# Designing an antibody against a Cro/Cl family regulator

The target is a Cro/Cl family transcriptional regulator from Bacillota.

Target sequence: MYQRIRDLREDNDFTQKFVAEKLSFSSTNYAKIERGEVVLTAEILIKLSALYNVSTDYILGLSDCSQRIKQKIK

Starting antibody Fv, numbered sequentially along each chain: VH: EVQLQQSGTVLARPGASVKMSCEASGYNIADRALHWLKKRPGQGLEWIGTIVLRIDFISYNQRFKGKAKLTAVTSTSTAYMELSSLTNEDSAVYYCTRAIRTGEYLGGFGYWGQGTTLTVSS VL: DIQMTQTTSSLSASLGDRVTISCRASQDIEKDLTWYQQKPDGTVKLLIYYTSNLYSGVPSRFSGSGSGTDYSLTISNLEQEDVANYFCQQRDDYPFTFGGGTKLEIK

In silico complex, binder last:
């Protein structure tokens, strides 16, 4: 289970329905992601990072630094 | 400790605009959603909208679009709500609130400002 | 919008009583129901979130239950300090909406 995904949703006061819509998932599928019942794919991780404006390392609990790395240079 | 301190009572005339404030302490105002609520005498609370600075997100109750404008300034830890084109229906107590962290479910609003009373009269 | 209805606007009871306050949603809110207490001085306190989770510092005589569209707040062993307005809120969908409140008085 990825506690930071729940924490980020709580901090923004987003419903699971709202986040599911932003990720193009059903509410049921999104709830499984939060419970750790579904593998967290790179696609989902990237979408969550963009939604919450936090680093992927922060979401995964690998770093306490939430700042995103700047976008790629062209 | 989290505290929300709101600006004082406002007297206004119809057609005017008013801007009220909510100063947050005990946390970084950019990191948590802040909500605004309206309470009229003898009626239930209404949710006006929510601002989340870090992700540049503002959500309004459709009933308050065009009436309310939410902003905030991180450097002074202060959120603002501007009400425009005031009418008698805007006379109410307005609250800013923040939810608690539960770790599982959306928490309820555990932190409340003391309220700002707005009276609109001619 | 999800309408939240508290059909009882006021309730009188005696010290030591057990009272139940009802809240009904216009659609299933998946247990995302919150209860608040507003004292006569205007102070608002969170009591219960997600139907039955008691907020820290709230006396254990408060409890919540329900599912679907029907929810209730129960206050056991009523005390004088419980004189207040009690209202519910759903947080299942935007806009977040509140019940009209139930005022509790002591006989």
């Amino acid at each position: 289970m990825y506690q930071r995904i729940r924490d980020l949703r709580e901090d923004n006061d987003f419903t699971q329905k709202f986040v599911a819509e932003k990720l193009s998932f059903s509410s049921t599928n999104y709830a499984k992601i939060e419970r750790g019942e579904v593998v967290l794919t790179a696609e989902i991780l990237i979408k969550l990072s963009a939604l919450y404006n936090v680093s992927t390392d922060y979401i995964l609990g690998l770093s306490d630094c939430s700042q995103r790395i700047k976008q790629k240079i062209k | 400790e989290v505290q929300l301190q709101q600006s004082g009572t406002v007297l206004a005339r119809p057609g005017a605009s008013v801007k009220m404030s909510c100063e947050a302490s005990g946390y970084n105002i950019a990191d948590r959603a802040l909500h605004w609520l309206k309470k009229r005498p003898g009626q239930g609370l209404e949710w006006i909208g929510t601002i989340v600075l870090r992700i540049d997100f503002i959500s309004y109750n459709q009933r308050f679009k065009g009436k309310a404008k939410l902003t905030a300034v991180t450097s002074t830890s202060t959120a603002y709500m501007e009400l425009s084109s005031l009418t008698n229906e805007d006379s109410a107590v307005y609250y800013c609130t923040r939810a608690i962290r539960t770790g599982e479910y959306l928490g309820g609003f555990g932190y409340w400002g003391q309220g700002t009373t707005l009276t609109v009269s001619s | 919008d999800i309408q939240m209805t508290q059909t009882t606007s006021s309730l009188s009871a005696s010290l030591g009583d057990r009272v139940t306050i009802s809240c009904r949603a216009s659609q299933d809110i998946e247990k995302d129901l919150t209860w608040y207490q507003q004292k006569p001085d205007g102070t608002v306190k969170l009591l219960i979130y997600y139907t039955s989770n008691l907020y820290s510092g709230v006396p254990s005589r408060f409890s919540g239950s329900g599912s679907g569209t029907d929810y209730s707040l129960t206050i056991s062993n009523l005390e004088q300090e419980d004189v207040a307005n009690y209202f519910c809120q759903q947080r299942d969908d935007y806009p977040f909406t509140f019940g009209g409140g139930t005022k509790l008085e002591i006989k």

Every structure here, and every gain, loss or tie in binding, is a computational prediction rather than a measurement.

## Design 1

Problem: With the starting antibody as the template, is the target predicted to be bound less tightly after light-chain D92T, in CDR-L3?

Solution: No, about equally tightly, so the template stays. The aspartate forms a salt bridge with target K17, whereas threonine only grazes target T15. Neighbouring light-chain D93 picks up a salt bridge to K17, which may make up for the loss.

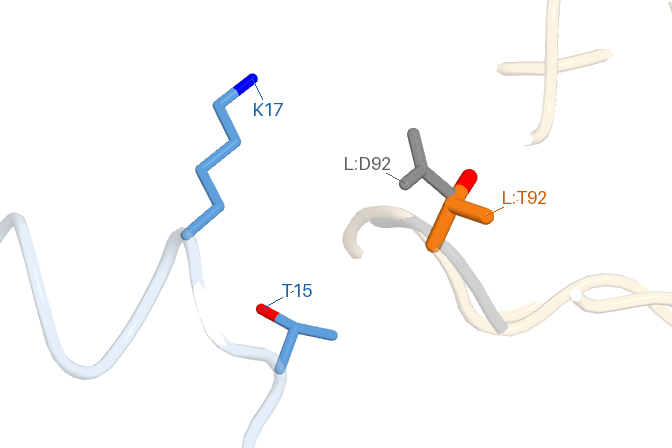
Light-chain D92T near target T15 and K17, with the old side chain gray, the new one orange and target residues blue. Each close-up shows one of several predicted models, with close polar atoms joined by dashes; the text counts only contacts that most of the models share.

## Design 2

Problem: Does heavy-chain L106T, in CDR-H3, strengthen predicted binding?

Solution: Yes, it does, and this design becomes the template. Leucine rests against the target loop at D13, F14 and T15, while threonine lightly brushes target R9 and E10. A smaller, polar residue may suit these charged surroundings, although the contacts alone do not explain the gain.

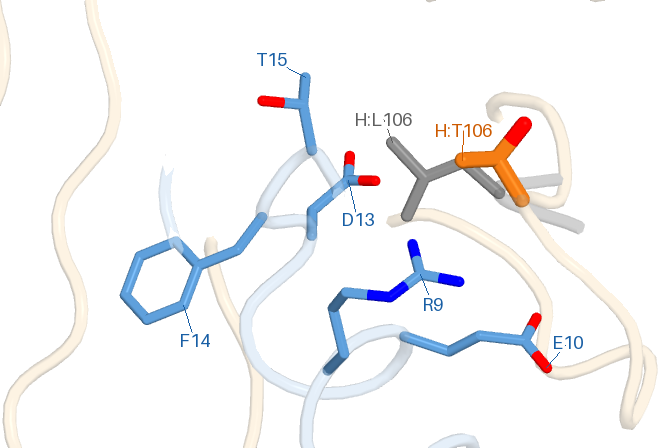
Heavy-chain L106T with target R9, E10, D13, F14 and T15.

## Design 3

Problem: Does light-chain R91I, in CDR-L3, improve predicted binding?

Solution: No, it makes it far worse, and R91 is kept. Arginine pairs with the carboxylate of target D13, but isoleucine has no charge and merely skims target T15. Light-chain Y94 also loses its contact with T15. Heavy-chain R32 forms a new salt bridge to D13, yet this apparently cannot substitute for the original pairing.

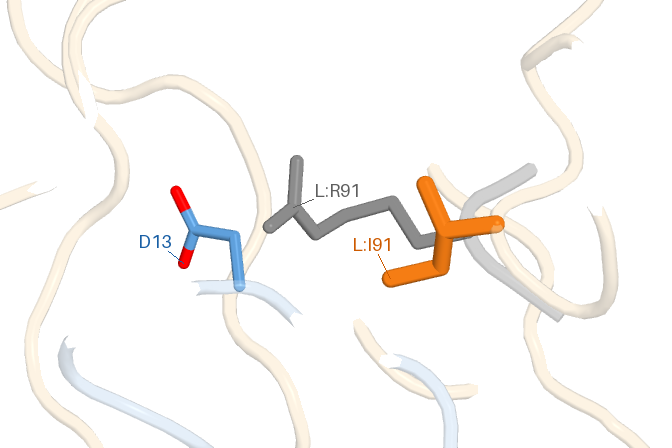
Light-chain R91I beside target D13.

## Design 4

Problem: Is the target expected to be bound less tightly after heavy-chain Y105F, in CDR-H3?

Solution: No, about equally tightly, and the template is unchanged. Both rings make only marginal contact with target E10, so the tyrosine hydroxyl seems to contribute little.

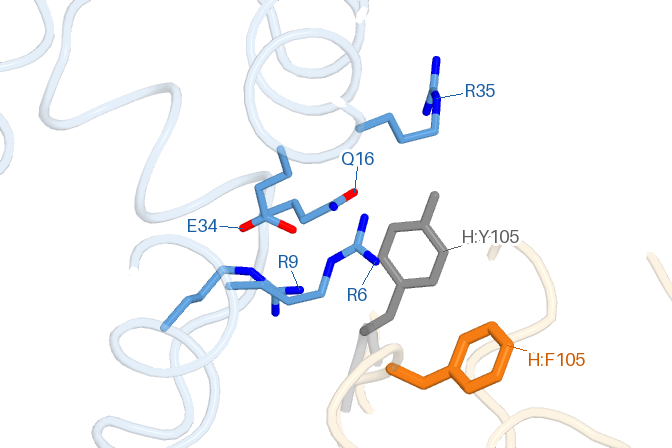
Heavy-chain Y105F with target R6, R9, Q16, E34 and R35.

## Design 5

Problem: Does heavy-chain G103H, in CDR-H3, strengthen binding in the model?

Solution: No, predicted binding stays about the same, and glycine remains. Its backbone hydrogen-bonds to target Q3 and E10. Histidine keeps the E10 bond, gives up Q3 and adds a hydrogen bond to target D7, while the backbone of heavy-chain E104 bonds to target R6. The exchanges appear to balance.

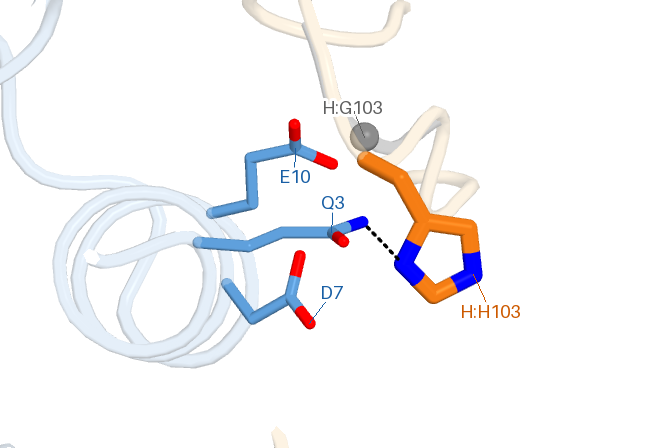
Heavy-chain G103H with target Q3, D7 and E10.

## Design 6

Problem: Does light-chain Y94F, in CDR-L3, improve predicted binding?

Solution: Yes, and the replacement joins the template. Tyrosine lies against target T15 and F18 and hydrogen-bonds to the backbone of target D13. Phenylalanine gives up that bond, but keeps the packing and extends it to target F14. A fully nonpolar ring probably fits this aromatic patch better.

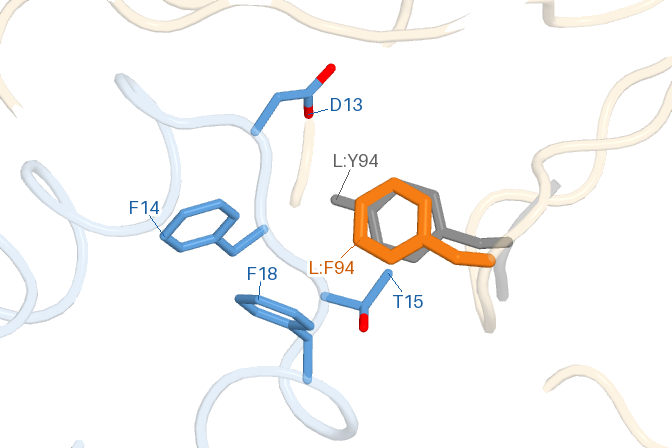
Light-chain Y94F with target D13, F14, T15 and F18.

## Design 7

Problem: Is the target predicted to be bound less tightly after heavy-chain G103Y + light-chain F94L?

Solution: Yes, far less tightly, and neither replacement is kept. In CDR-H3, tyrosine loses glycine's backbone bonds to target Q3 and E10 and only grazes target R6. In CDR-L3, leucine retains contact with target T15 but not F14 or F18. Light-chain F96 also leaves target D13, and heavy-chain T106 loses a hydrogen bond to target R9 that it makes in the current template. Either replacement, or both, could be responsible.

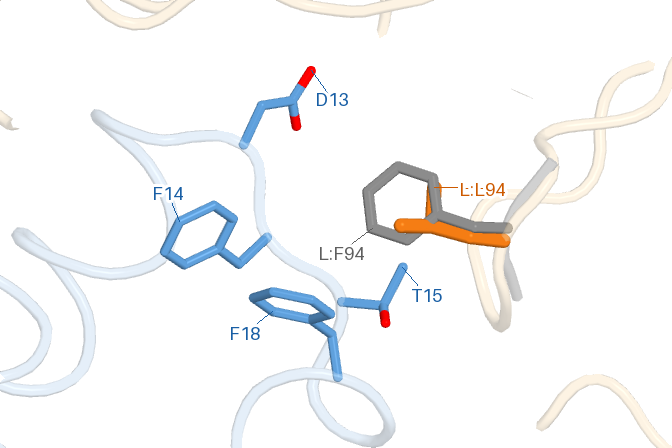
Light-chain F94L with target D13, F14, T15 and F18.

## Design 8

Problem: Does heavy-chain T102G, in CDR-H3, strengthen predicted binding?

Solution: No, it gets weaker, so threonine stays. It holds target E10 through both its backbone and its hydroxyl, and glycine preserves only the backbone bond. The bonds from heavy-chain G103 to target Q3 and heavy-chain T106 to target R9 also disappear. Threonine probably steadies the loop as well as engaging the carboxylate.

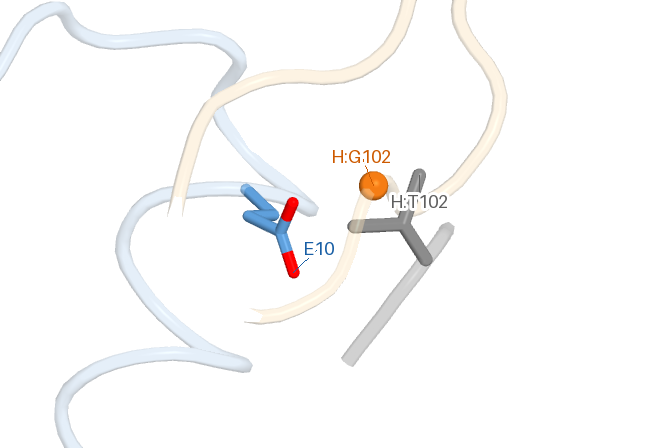
Heavy-chain T102G beside target E10.

## Design 9

Problem: Does heavy-chain G103S improve binding in the model?

Solution: No, predicted binding is much worse, and the template stands. Serine loses the backbone bonds to target Q3 and E10, just brushing Q3 and R6. Heavy-chain R101 stops packing against E10, and light-chain F96 against target D13.

Bulk alone cannot be the cause, since the larger histidine is tolerated, albeit on an earlier template. Glycine and histidine keep the backbone bond to E10, whereas the serine and tyrosine designs lack it, which suggests that this bond matters.

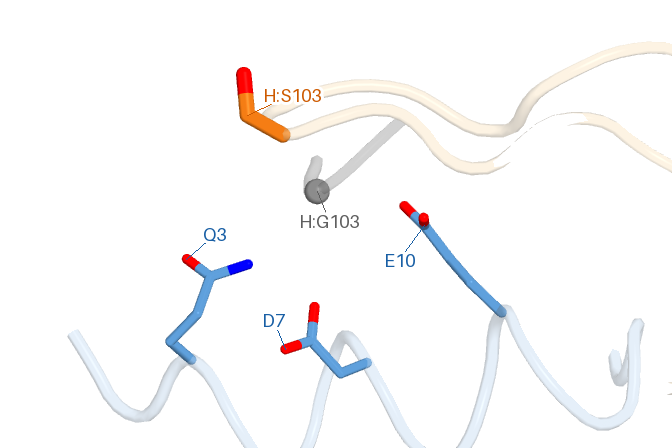
Heavy-chain G103S with target Q3, D7 and E10.

## Design 10

Problem: Is the target expected to be bound less tightly after light-chain D92E?

Solution: Yes, less tightly, so aspartate is retained. Glutamate carries the same charge on a longer side chain, yet it loses the salt bridge to target K17 and only skims T15 and K17. Light-chain D93 gains a bridge to K17, as in Design 1, but this time without preserving predicted binding. Charge alone seems insufficient at position 92.

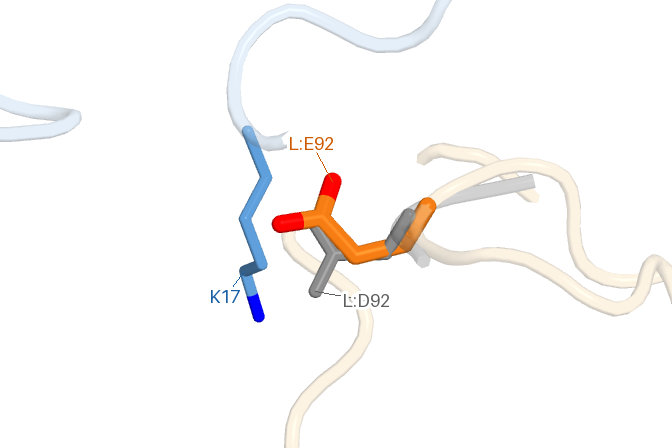
Light-chain D92E beside target K17.

## Design 11

Problem: Does heavy-chain V52I + Y105L strengthen predicted binding?

Solution: No, it gets weaker, and both replacements are dropped. In CDR-H2, valine hardly reaches target N12, while isoleucine sits against N12 and F14. In CDR-H3, leucine grazes target E10 just as tyrosine does, and heavy-chain T106 loses its bond to target R9. The added packing brings no net benefit, but the loss cannot be assigned to either replacement alone.

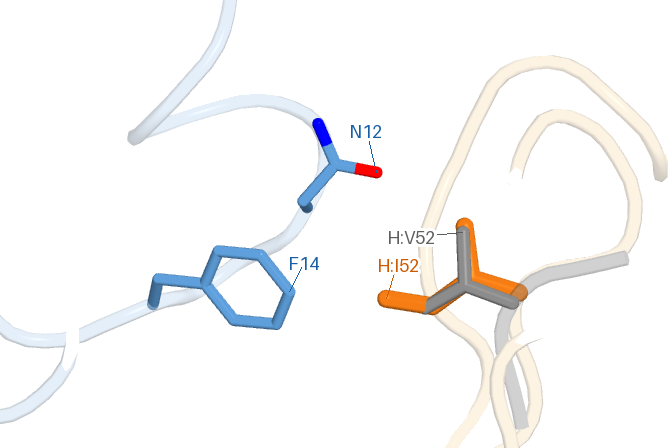
Heavy-chain V52I with target N12 and F14.

## Design 12

Problem: Does light-chain D92S improve predicted binding?

Solution: No, it makes it worse, and the template keeps D92. Serine gives up the salt bridge and makes only faint contact with target T15 and K17, with no new bridge from light-chain D93. Aspartate's charge and length together appear to suit K17. Threonine also loses the bridge yet is neutral on the starting template, a difference the contacts do not fully explain.

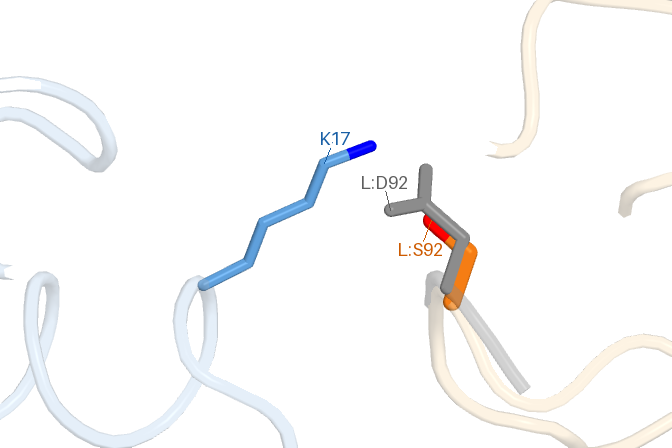
Light-chain D92S beside target K17.

## Design 13

Problem: Is the target predicted to be bound less tightly after heavy-chain R32L, in CDR-H1?

Solution: No, about equally tightly, and arginine stays. Leucine still lies against target D11 but cannot form arginine's salt bridge with it. Heavy-chain R101 loses its packing against target D7, and heavy-chain T106 its bond to target R9. The R32 bridge seems dispensable, perhaps because R101 also pairs with D11.

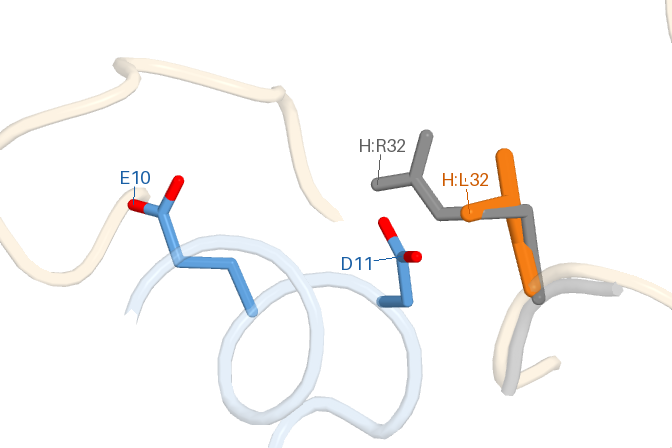
Heavy-chain R32L with target E10 and D11.

## Design 14

Problem: Does heavy-chain Y105E + light-chain D93E strengthen predicted binding?

Solution: Yes, it does, and both replacements enter the template. Where tyrosine only brushes target E10, heavy-chain E105 forms a salt bridge with target R35, rests against target Q16 and bonds through its backbone to target R9. Light-chain D93 simply lies against target K17, whereas the longer glutamate forms a salt bridge with it.

Nearby, heavy-chain A99 gains contact with target D13, heavy-chain G103 trades its bond to target Q3 for one to R6, and heavy-chain T106 releases R9. Matching acids to the target's basic residues plausibly explains the gain, but neither replacement is tested alone.

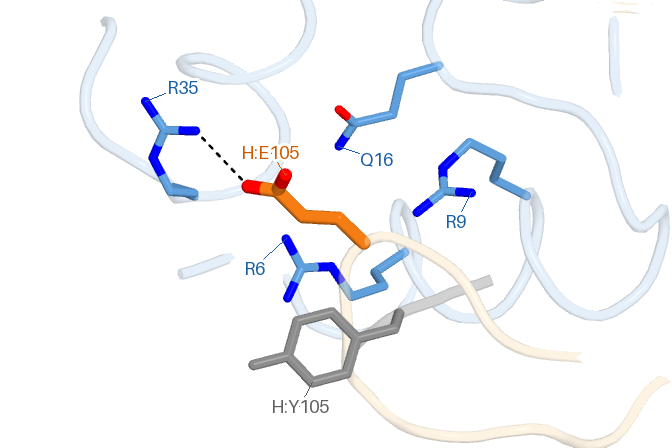
Heavy-chain Y105E with target R6, R9, Q16 and R35.

## Design 15

Problem: Does heavy-chain A99S, in CDR-H3, improve predicted binding?

Solution: No, it makes it worse, and alanine is kept. Its methyl group sits against target D13, and serine replaces that contact with a hydrogen bond. Since D13 already has polar partners in heavy-chain H35 and light-chain R91, another bond may not repay the cost of shedding water from the hydroxyl.

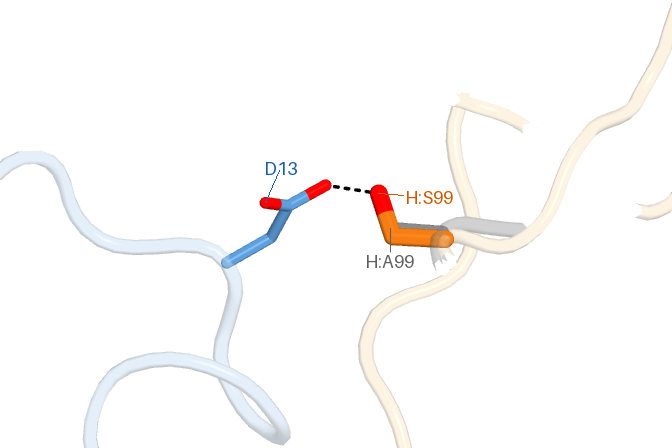
Heavy-chain A99S beside target D13.

## What this target wants

The best design is Design 14, carrying heavy-chain Y105E + L106T and light-chain D93E + Y94F. It is predicted to bind far better than the starting antibody, and its modelled interface is moderately confident.

Final sequence: VH: EVQLQQSGTVLARPGASVKMSCEASGYNIADRALHWLKKRPGQGLEWIGTIVLRIDFISYNQRFKGKAKLTAVTSTSTAYMELSSLTNEDSAVYYCTRAIRTGEETGGFGYWGQGTTLTVSS VL: DIQMTQTTSSLSASLGDRVTISCRASQDIEKDLTWYQQKPDGTVKLLIYYTSNLYSGVPSRFSGSGSGTDYSLTISNLEQEDVANYFCQQRDEFPFTFGGGTKLEIK

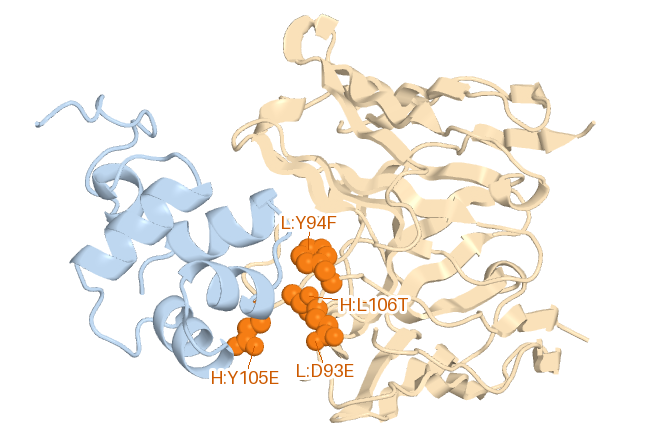
The final complex, with the target pale blue, the antibody pale orange and side chains that differ from the start as orange spheres.

The predictions favor an antibody that surrounds target D13, with arginine at light-chain 91 to pair with its charge and alanine at heavy-chain 99 beside it. Along the target's acidic helix, heavy-chain R101 pairs with D7 and D11, while E10 is best served by the hydroxyl of heavy-chain T102 and the backbone bond from heavy-chain G103. Threonine is preferred to leucine at heavy-chain 106.

For the target's F14 and F18, the predictions favor a nonpolar aromatic ring at light-chain 94, alongside the untested heavy-chain I55 and F57. For its basic residues they favor acids: aspartate at light-chain 92 facing K17 and, as a pair, glutamates at light-chain 93 and heavy-chain 105 reaching K17 and R35.

They disfavor removing the charge at light-chain 91, stripping the side chain from heavy-chain 102, placing serine at heavy-chain 99 or 103, and using glutamate or serine at light-chain 92. The combinations heavy-chain G103Y + light-chain F94L and heavy-chain V52I + Y105L are also best avoided on these predictions.